# Mutational analysis of a minibinder against an acyl-CoA thioesterase

The target was an acyl-CoA thioesterase from Hyphomicrobiales. Its binding site comprised a group of β-strands and adjoining loops, presenting hydrophobic, hydroxyl-bearing and basic side chains. All structures and binding outcomes reported here came from computation, and none was measured.

Target sequence: MSGGEGRVWTSEARLRFADLDGLGHVNSLSLAALVEDGRMRIILDMPMTPLSEFMLVSFSMQYLAPAGIEPDVTVTTTLTRVGRSSFTLSHTLEQANTCLARAESVVVHVDKKARKSLPLSEEQLQFLQ

Starting 63-residue binder: MESSEEEARKIGAKFFESIGSEDPNGFEAIKFAAANGDDLSDDLNLTPEQKEIYEKFIEYLKQ

Predicted complex (target, then binder):
């Protein structure tokens, strides 16, 4: 089965009138928000305790092509690395076979009461992989 | 008197600039990792120059 390396999540998102700037171009913050939504959906589905929290260590994004209002944007999120308490996601945004942007997220699992990182649990590792 | 926390924030700002990250929570996330002895340098895919800054950042966080 192909689930051993780099689990992939894919979703479709429709750009809205509110995503355009005053000149009618899709703004970069709206594209970044699509990436954030994809990342947050993964985190919200994660097996967690009430004390568990995930924090974004770093986020970078490269804007490669302008986006139009249609067709829908495909957001693809790929697990690229798993550490002891952390994982790395690679993101792509595509529209009509054009790569609009690429991004990377490094996320750490934390114990919010102890204010320190928390190793990923076996269940969390199984979910991510 | 200037605290170790203030020195860590100065080096941290330099580090995040060097990797092009503007996430407002990145400093605290690395502080949490350092508190548990986790080294995130592999996850961050750092160049040798960025890793040198990162290591200084971690050292100030330990003070």
């Amino acid at each position: 089965m192909s689930g051993g390396e780099g689990r992939v999540w894919t979703s479709e998102a429709r750009l809205r009138f509110a995503d355009l700037d005053g000149l009618g171009h899709v703004n970069s913050l709206s594209l970044a928000a699509l990436v954030e939504d994809g990342r947050m959906r993964i985190i919200l589905d994660m097996p967690m305790t009430p004390l568990s929290e995930f924090m974004l260590v770093s986020f970078s994004m490269q804007y490669l092509a302008p986006a139009g209002i249609e067709p829908d944007v495909t957001v693809t999120t790929t697990l690229t690395r798993v550490g002891r308490s952390s994982f790395t996601l690679s993101h792509t945004l595509e529209q009509a076979n054009t790569c609009l942007a690429r991004a990377e997220s490094v996320v750490v699992h934390v114990d919010k009461k102890a204010r320190k990182s928390l190793p990923l649990s076996e269940e969390q590792l199984q979910f991510l992989q | 008197m200037e605290s170790s926390e203030e020195e860590a924030r100065k080096i941290g700002a330099k580090f995040f600039e060097s990797i092009g990250s503007e996430d407002p929570n990145g400093f605290e996330a690395i502080k949490f990792a350092a508190a548990n002895g986790d080294d995130l340098s592999d996850d961050l895919n750092l160049t040798p120059e960025q890793k040198e800054i990162y290591e200084k950042f971690i050292e100030y966080l330990k003070q």

The starting binder met the target through its second helix and the loops on either side. Each mutant was compared with the parent sequence, meaning the best design up to that point. All mutations were in the binder.

## 1. Position 23

Asp23Ser was evaluated and gave a tighter predicted binder than the parent sequence. In the loop before helix 2, aspartate had only rested against target Leu56. Serine kept that contact, hydrogen-bonded to the Leu56 backbone and reached target Ser58. A small, neutral hydroxyl probably suited this strand better than a carboxylate, which is costly to desolvate. The mutation was carried forward.

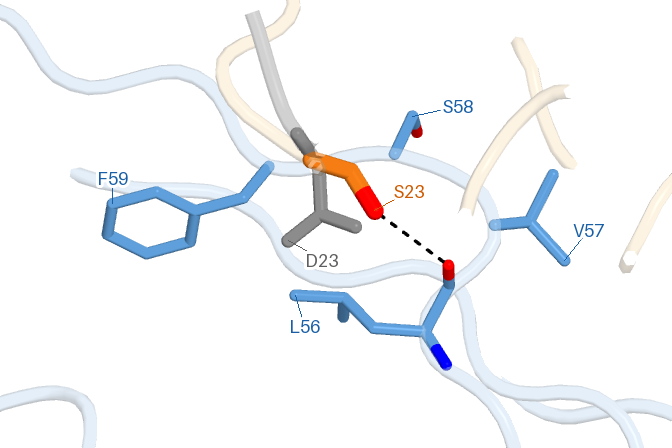
Asp23Ser beside target Leu56 and Ser58, with the old side chain gray, the new one orange and target residues blue. Each close-up shows one of several predicted models, with close polar atoms joined by dashes; only those that persist from model to model count as bonds in the text.

## 2. Positions 28, 31 and 32

Glu28Ala, Lys31Phe and Phe32Leu together amounted to a large predicted setback. In the parent's helix 2, Glu28 formed a salt bridge with target Arg115, Lys31 lay near that same positive charge, and Phe32 contacted target Met55, Val110, Lys112, Arg115 and Lys116. The mutant could not be placed reliably on the target, so its contacts were unknown, and it was discarded.

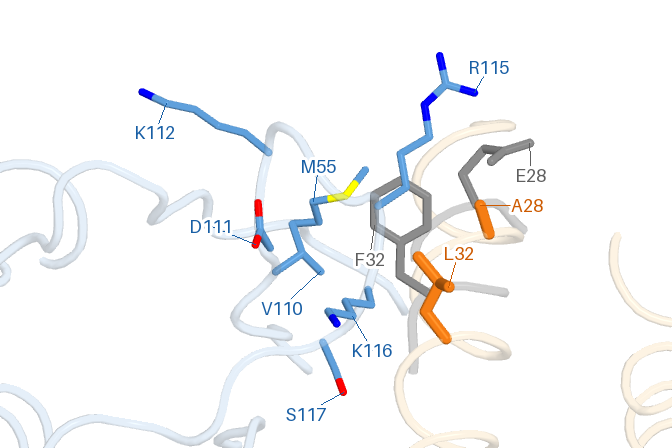
Phe32Leu and Glu28Ala near target Met55, Val110 and Arg115.

## 3. Positions 13, 23 and 40

Combining Ala13Glu, Ser23Asp and Leu40Ile worsened predicted binding greatly, and the parent was kept. Restoring aspartate at position 23 removed the contacts with target Leu56 and Ser58. Ile40 still lay against target Val57, and position 13 in helix 1 made no lasting contact in either form. Losing the serine was the likeliest cause, although the other mutations may have contributed.

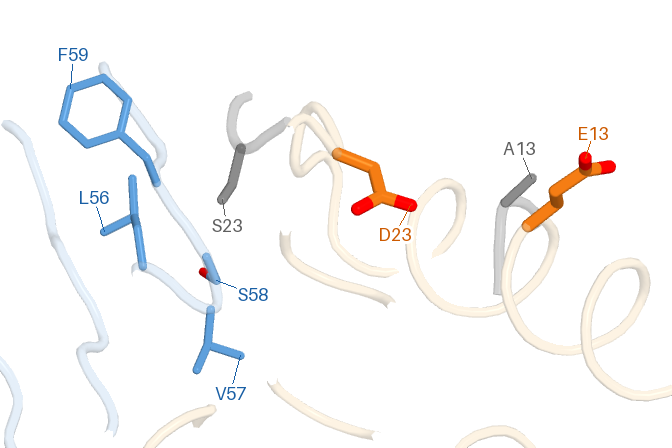
Ser23Asp and Ala13Glu, shown with target Leu56 through Phe59.

## 4. Positions 30, 32 and 38

Ile30Tyr, Phe32Leu and Asp38Glu were predicted to impair binding severely, and were dropped. No dependable binding mode emerged. In the parent, Ile30 touched target Val57, while Asp38, in the loop after helix 2, paired with target Arg84 and hydrogen-bonded to target Ser85 and Ser117. A longer acid might have fitted that network poorly, but its effect could not be separated from the others.

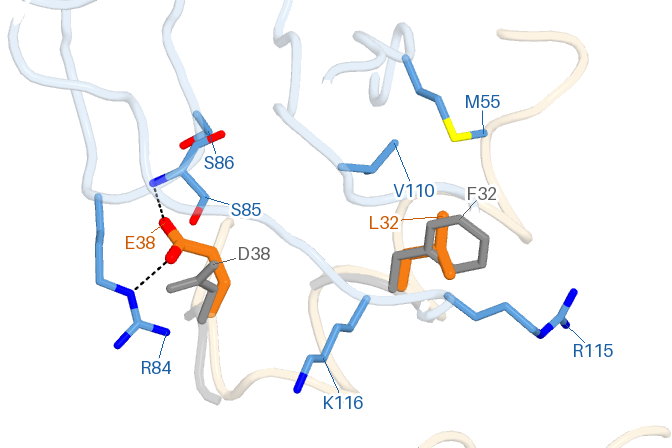
Phe32Leu and Asp38Glu with target Met55, Arg84, Ser85 and Arg115.

## 5. Positions 28, 31 and 32

The Glu28Ala, Lys31Tyr and Phe32Leu variant was a far weaker predicted binder than the parent, which was retained. As with mutant 2, its placement was uncertain. Neither aromatic residue at position 31 appeared to compensate for removing both the Phe32 ring and the salt bridge to target Arg115.

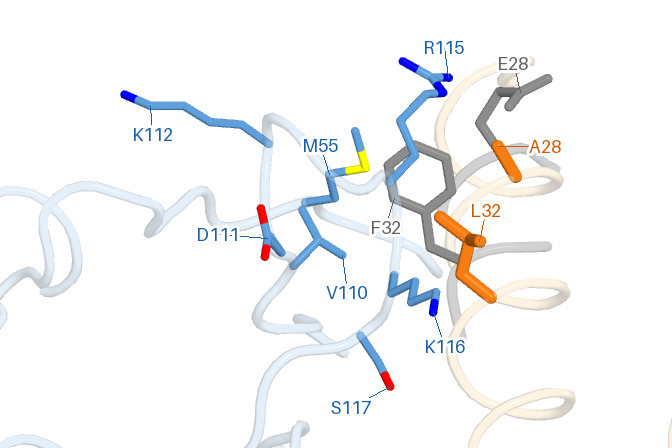
Phe32Leu and Glu28Ala beside target Val110, Arg115 and Lys116.

## 6. Positions 21, 23 and 32

Ser21Glu, Ser23Asp and Phe32Met yielded a much looser predicted binder, which was not pursued. The parent's Ser21 and Ser23 had hydrogen-bonded to the backbones of target Phe59 and Leu56, respectively. Carboxylates normally cannot donate such bonds and may have released the loop. With no trustworthy model of the complex, methionine's role remained unresolved.

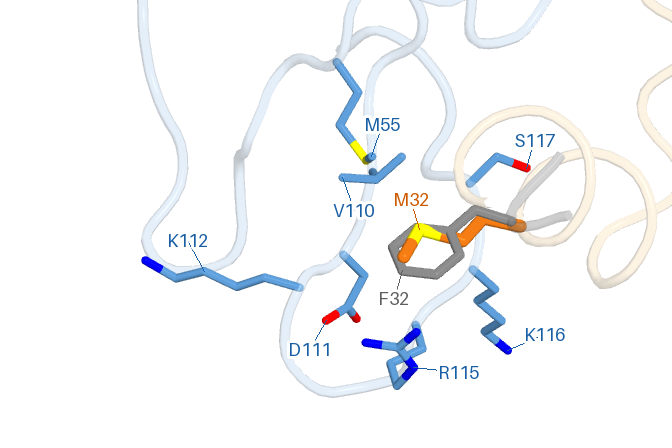
Phe32Met among target Met55, Val110, Arg115 and Lys116.

## 7. Positions 43, 44 and 53

Asp43Asn, Leu44Phe and Ile53Leu added up to a predicted improvement and were carried forward. In the loop after helix 2, Asn43 kept the hydrogen bond to target Ser86 and gained bonds to target Thr88 and a contact with target Val106. Phe44 covered target Ser58 as well as Val106, which leucine had already touched. Binder positions 42 and 43 both lost their salt bridges to target Arg81, although Asp42 gained a backbone hydrogen bond to it.

Leu53, in helix 3, made no persistent target contact. A closer fit of the loop against the strands plausibly outweighed the lost charge pairs, but no single mutation could be credited.

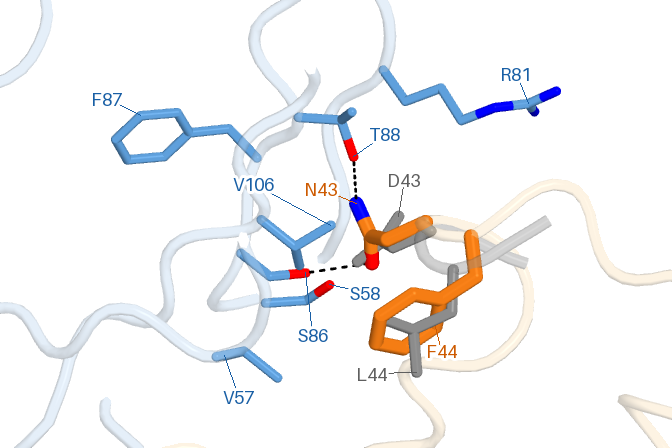
Asp43Asn and Leu44Phe against target Ser58, Ser86, Thr88 and Val106.

## 8. Positions 7 and 42

Glu7Lys with Asp42Ser improved predicted binding, giving the next parent sequence. Position 7 in helix 1 stayed clear of the target, and Ser42 only grazed target Arg81, where aspartate had made a backbone hydrogen bond. Elsewhere, binder Ala35 and Asn36 settled against target Lys116. Those contacts may have helped, but their link to either mutation was unclear.

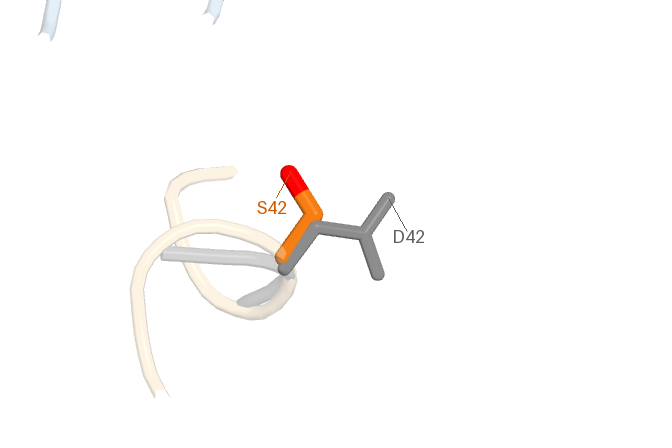
Asp42Ser, with no target residue near enough to be drawn.

## 9. Position 11

Ile11Val had essentially no predicted effect and was not adopted. Neither residue at this helix 1 position engaged the target steadily, and the binder apparently tolerated the loss of a methyl group.

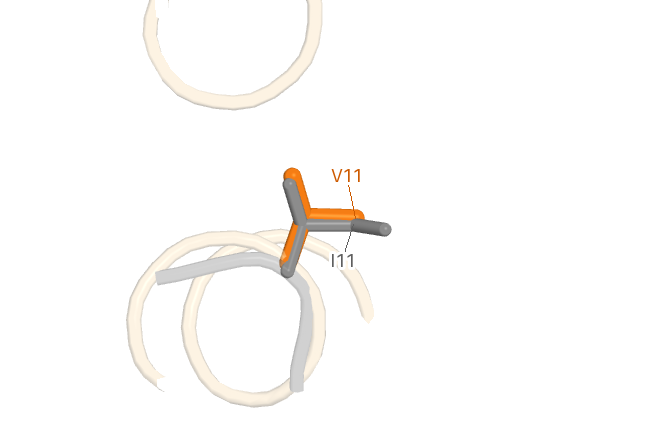
Ile11Val, with no target residue close enough to appear.

## 10. Positions 28 and 32

The Glu28Arg and Phe32Leu variant was a weaker predicted binder than the parent and was rejected. Arg28 still touched target Met55, but replaced the salt bridge to target Arg115 with a like-charge approach, while binder Lys31 no longer lay near Arg115. Leu32 lost target Lys112 but kept the other contacts, including the backbone hydrogen bond to target Ser117. Repulsion and reduced packing were both plausible causes.

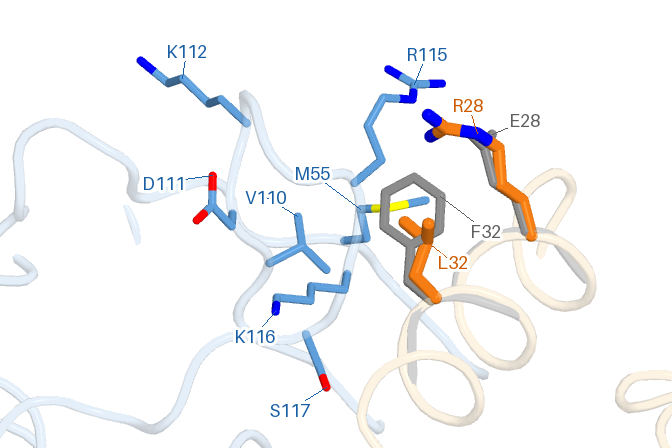
Phe32Leu and Glu28Arg near target Met55, Lys112 and Arg115.

## 11. Positions 29, 30 and 38

Ala29Ile, Ile30Gln and Asp38Tyr produced a far looser predicted binder, with no well-defined position on the target, and were discarded. Ala29 had sat against target Met55 and Val57, and Ile30 against Val57. Added bulk or polarity on this hydrophobic patch could have been harmful, as could removing the charge that paired with target Arg84.

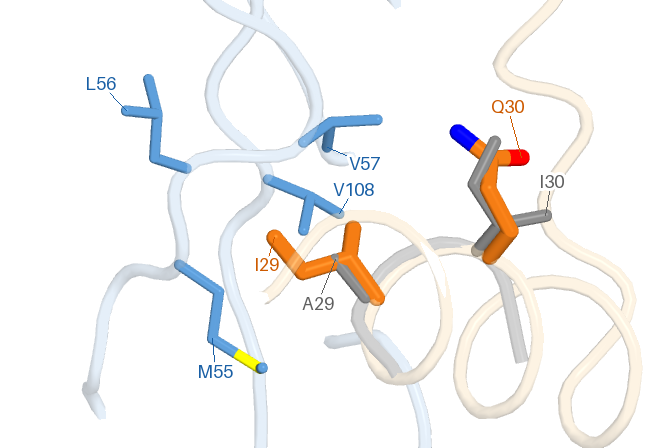
Ala29Ile and Ile30Gln near target Met55 and Val57, with the variant overlaid on the earlier design's pose.

## 12. Positions 32, 42 and 43

The net result of Phe32Arg, Ser42Arg and Asn43Asp was a major predicted setback, so the parent stood. Arg32 kept most of phenylalanine's contacts, but lost target Lys112 and brought positive charge close to target Arg115. Arg42 made a backbone hydrogen bond to target Arg81, and Asp43 reproduced asparagine's contacts. Adding cations beside an already basic surface was a likely, though unisolated, cause.

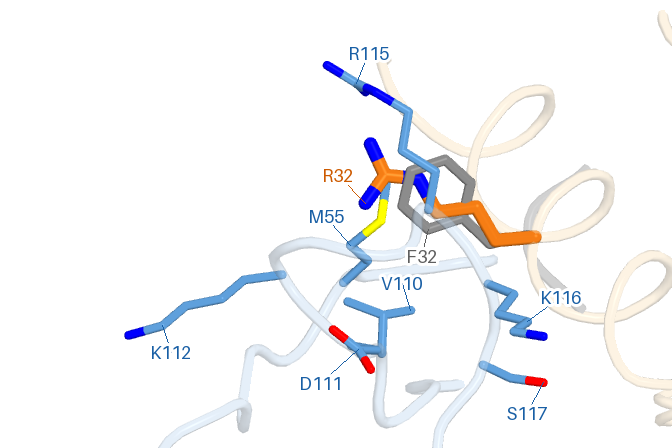
Phe32Arg beside target Met55, Val110, Arg115 and Lys116.

## 13. Positions 55 and 57

Glu55Asp with Phe57Ile strengthened predicted binding, and both were carried forward. These binder positions, in helix 3, made no sustained target contact before or after, and binder Ile30 lost its contact with target Val57. The contacts did not explain the gain, which may have arisen within the binder's own fold.

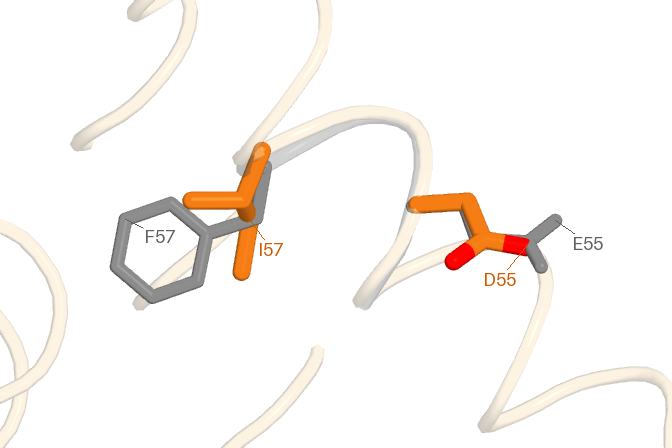
Glu55Asp and Phe57Ile, with no target residue within drawing range.

## 14. Position 22

Glu22Arg made little predicted difference and was not retained. Both residues at this loop position formed a backbone-to-backbone hydrogen bond with target Phe59. That bond does not involve the side chain, which probably explained why a charge reversal was tolerated.

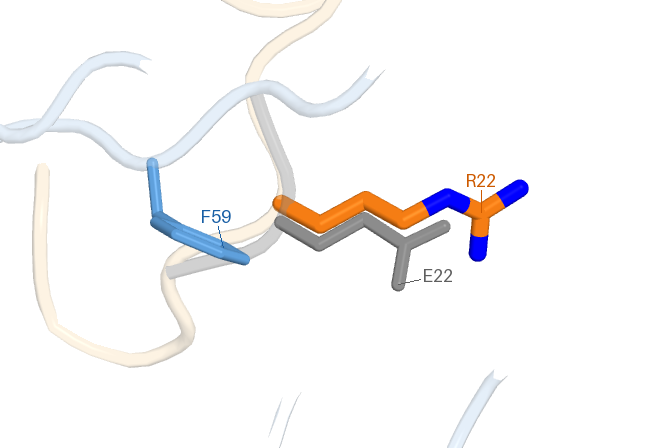
Glu22Arg next to target Phe59.

## 15. Positions 19 and 25

The Ile19Leu and Asn25Met variant was about equivalent to the parent in predicted binding and was set aside. Leu19 in helix 1, like isoleucine, only brushed target Ser58 and Ser60. Asn25 in the following loop had skimmed target Met55 and Leu56, whereas methionine packed against Met55. However, binder Ser21 lost its packing against target Ser58, so the changes may have cancelled.

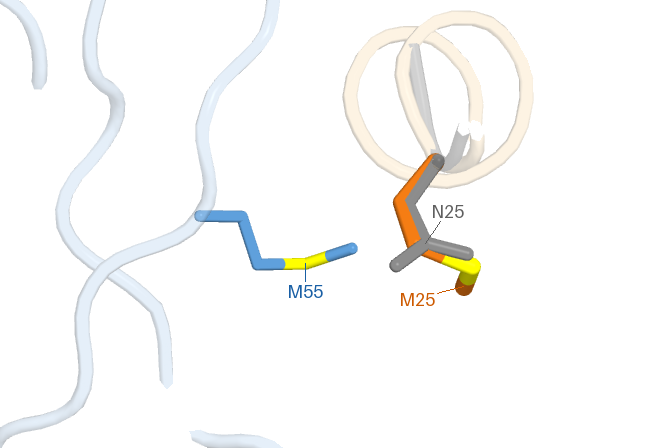
Asn25Met beside target Met55.

## 16. Positions 28 and 32

Glu28Ala with Phe32Glu gave a much looser predicted binder, which was rejected. Ala28 made only a glancing contact with target Met55, and Glu32 took over the salt bridge to target Arg115 while losing target Val110, Lys112 and Lys116. Binder Ala33 gained a backbone hydrogen bond to target Ser117. The relocated charge pair apparently could not replace hydrophobic packing at position 32.

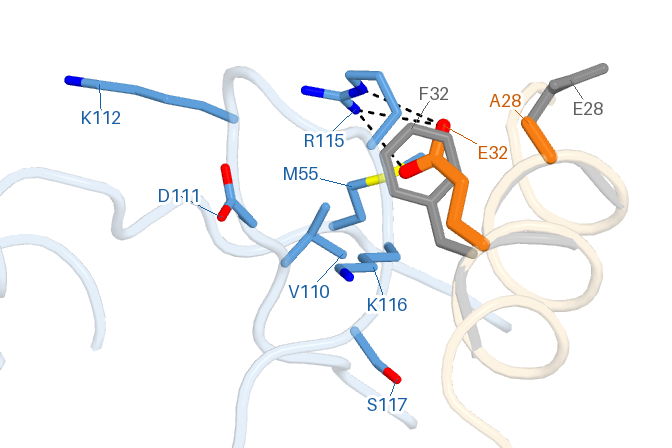
Phe32Glu and Glu28Ala with target Met55, Val110 and Arg115.

## 17. Positions 29, 33 and 37

Ala29Met, Ala33Asn and Gly37His constituted a large predicted setback and were dropped. Met29 kept target Met55 and Val57 and reached Val108. Asn33 lightly touched target Ser85, Val108 and Ser117, while His37 lost glycine's faint contact with target Arg84.

Elsewhere, binder Phe16, Ser23 and Asn25 gained contacts, but Phe32 lost target Met55, Ser23 stopped packing against target Leu56, and Asn36 lost its backbone bond to target Arg84. The larger side chains may have shifted helix 2 out of its original fit.

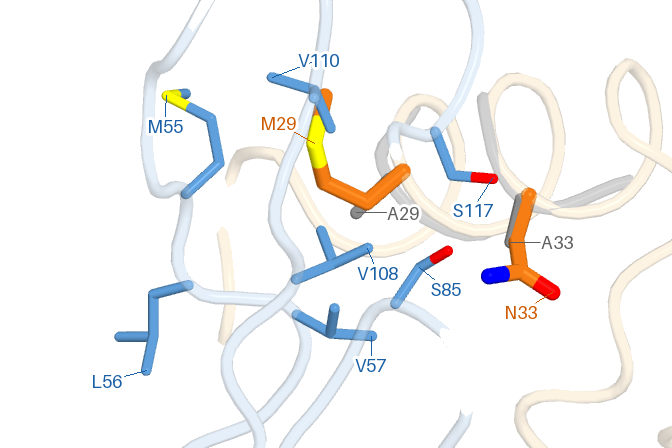
Ala29Met and Ala33Asn near target Met55, Val57, Val108 and Ser117.

## 18. Position 32

Phe32Met alone left predicted binding about unchanged, and the parent was kept. Methionine lost target Lys112 but preserved packing against target Met55, Val110, Arg115 and Lys116, along with the backbone bond to target Ser117. An aromatic ring therefore seemed dispensable. This pointed to the serine replacements as the main liability in mutant 6, although that mutant had a different parent.

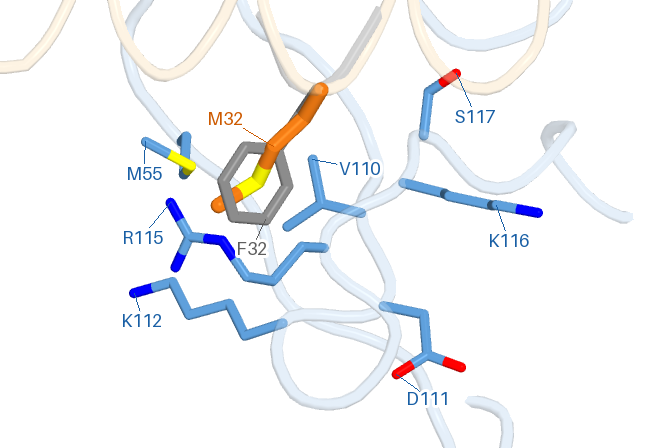
Phe32Met against target Met55, Val110, Arg115 and Lys116.

## Final design and target preferences

The best design was mutant 13, which carried Glu7Lys, Asp23Ser, Asp42Ser, Asp43Asn, Leu44Phe, Ile53Leu, Glu55Asp and Phe57Ile. Its interface was modelled with confidence, and its predicted binding was far better than that of the starting binder.

Final sequence: MESSEEKARKIGAKFFESIGSESPNGFEAIKFAAANGDDLSSNFNLTPEQKELYDKIIEYLKQ

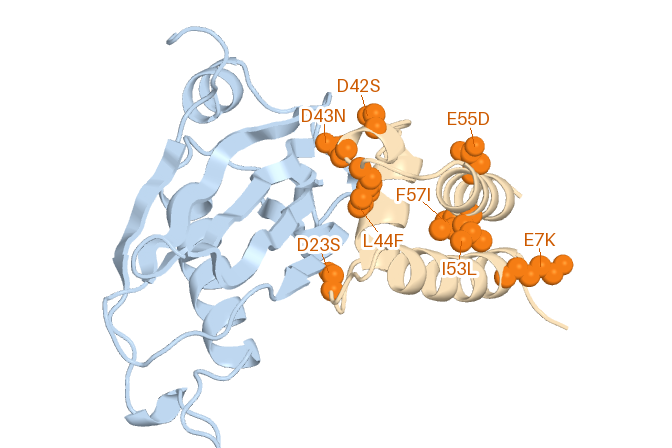
The final complex, with the target pale blue, the binder pale orange and side chains differing from the start as orange spheres.

The predictions favored a large hydrophobic residue, phenylalanine or methionine, at binder position 32, between target Met55, Val110, Arg115 and Lys116. They also favored serine over aspartate at position 23, against the backbone of target Leu56. These preferences had the most direct support, coming from single mutations.

Combined mutations suggested keeping binder Ser21 beside target Phe59, Glu28 opposite target Arg115, and Asp38 among target Arg84, Ser85 and Ser117, with small residues at positions 29, 33 and 37. The predictions also favored Asn43 and Phe44 across target Ser86, Thr88, Val106 and Ser58, even without salt bridges to target Arg81.

The changes to avoid, by the same predictions, were acidic residues at positions 21 and 23, either charge at position 32, new positive charge facing target Arg115, and added bulk where helix 2 met the strands. Leucine at position 32 appeared only in poorer mutants, but was never tested alone.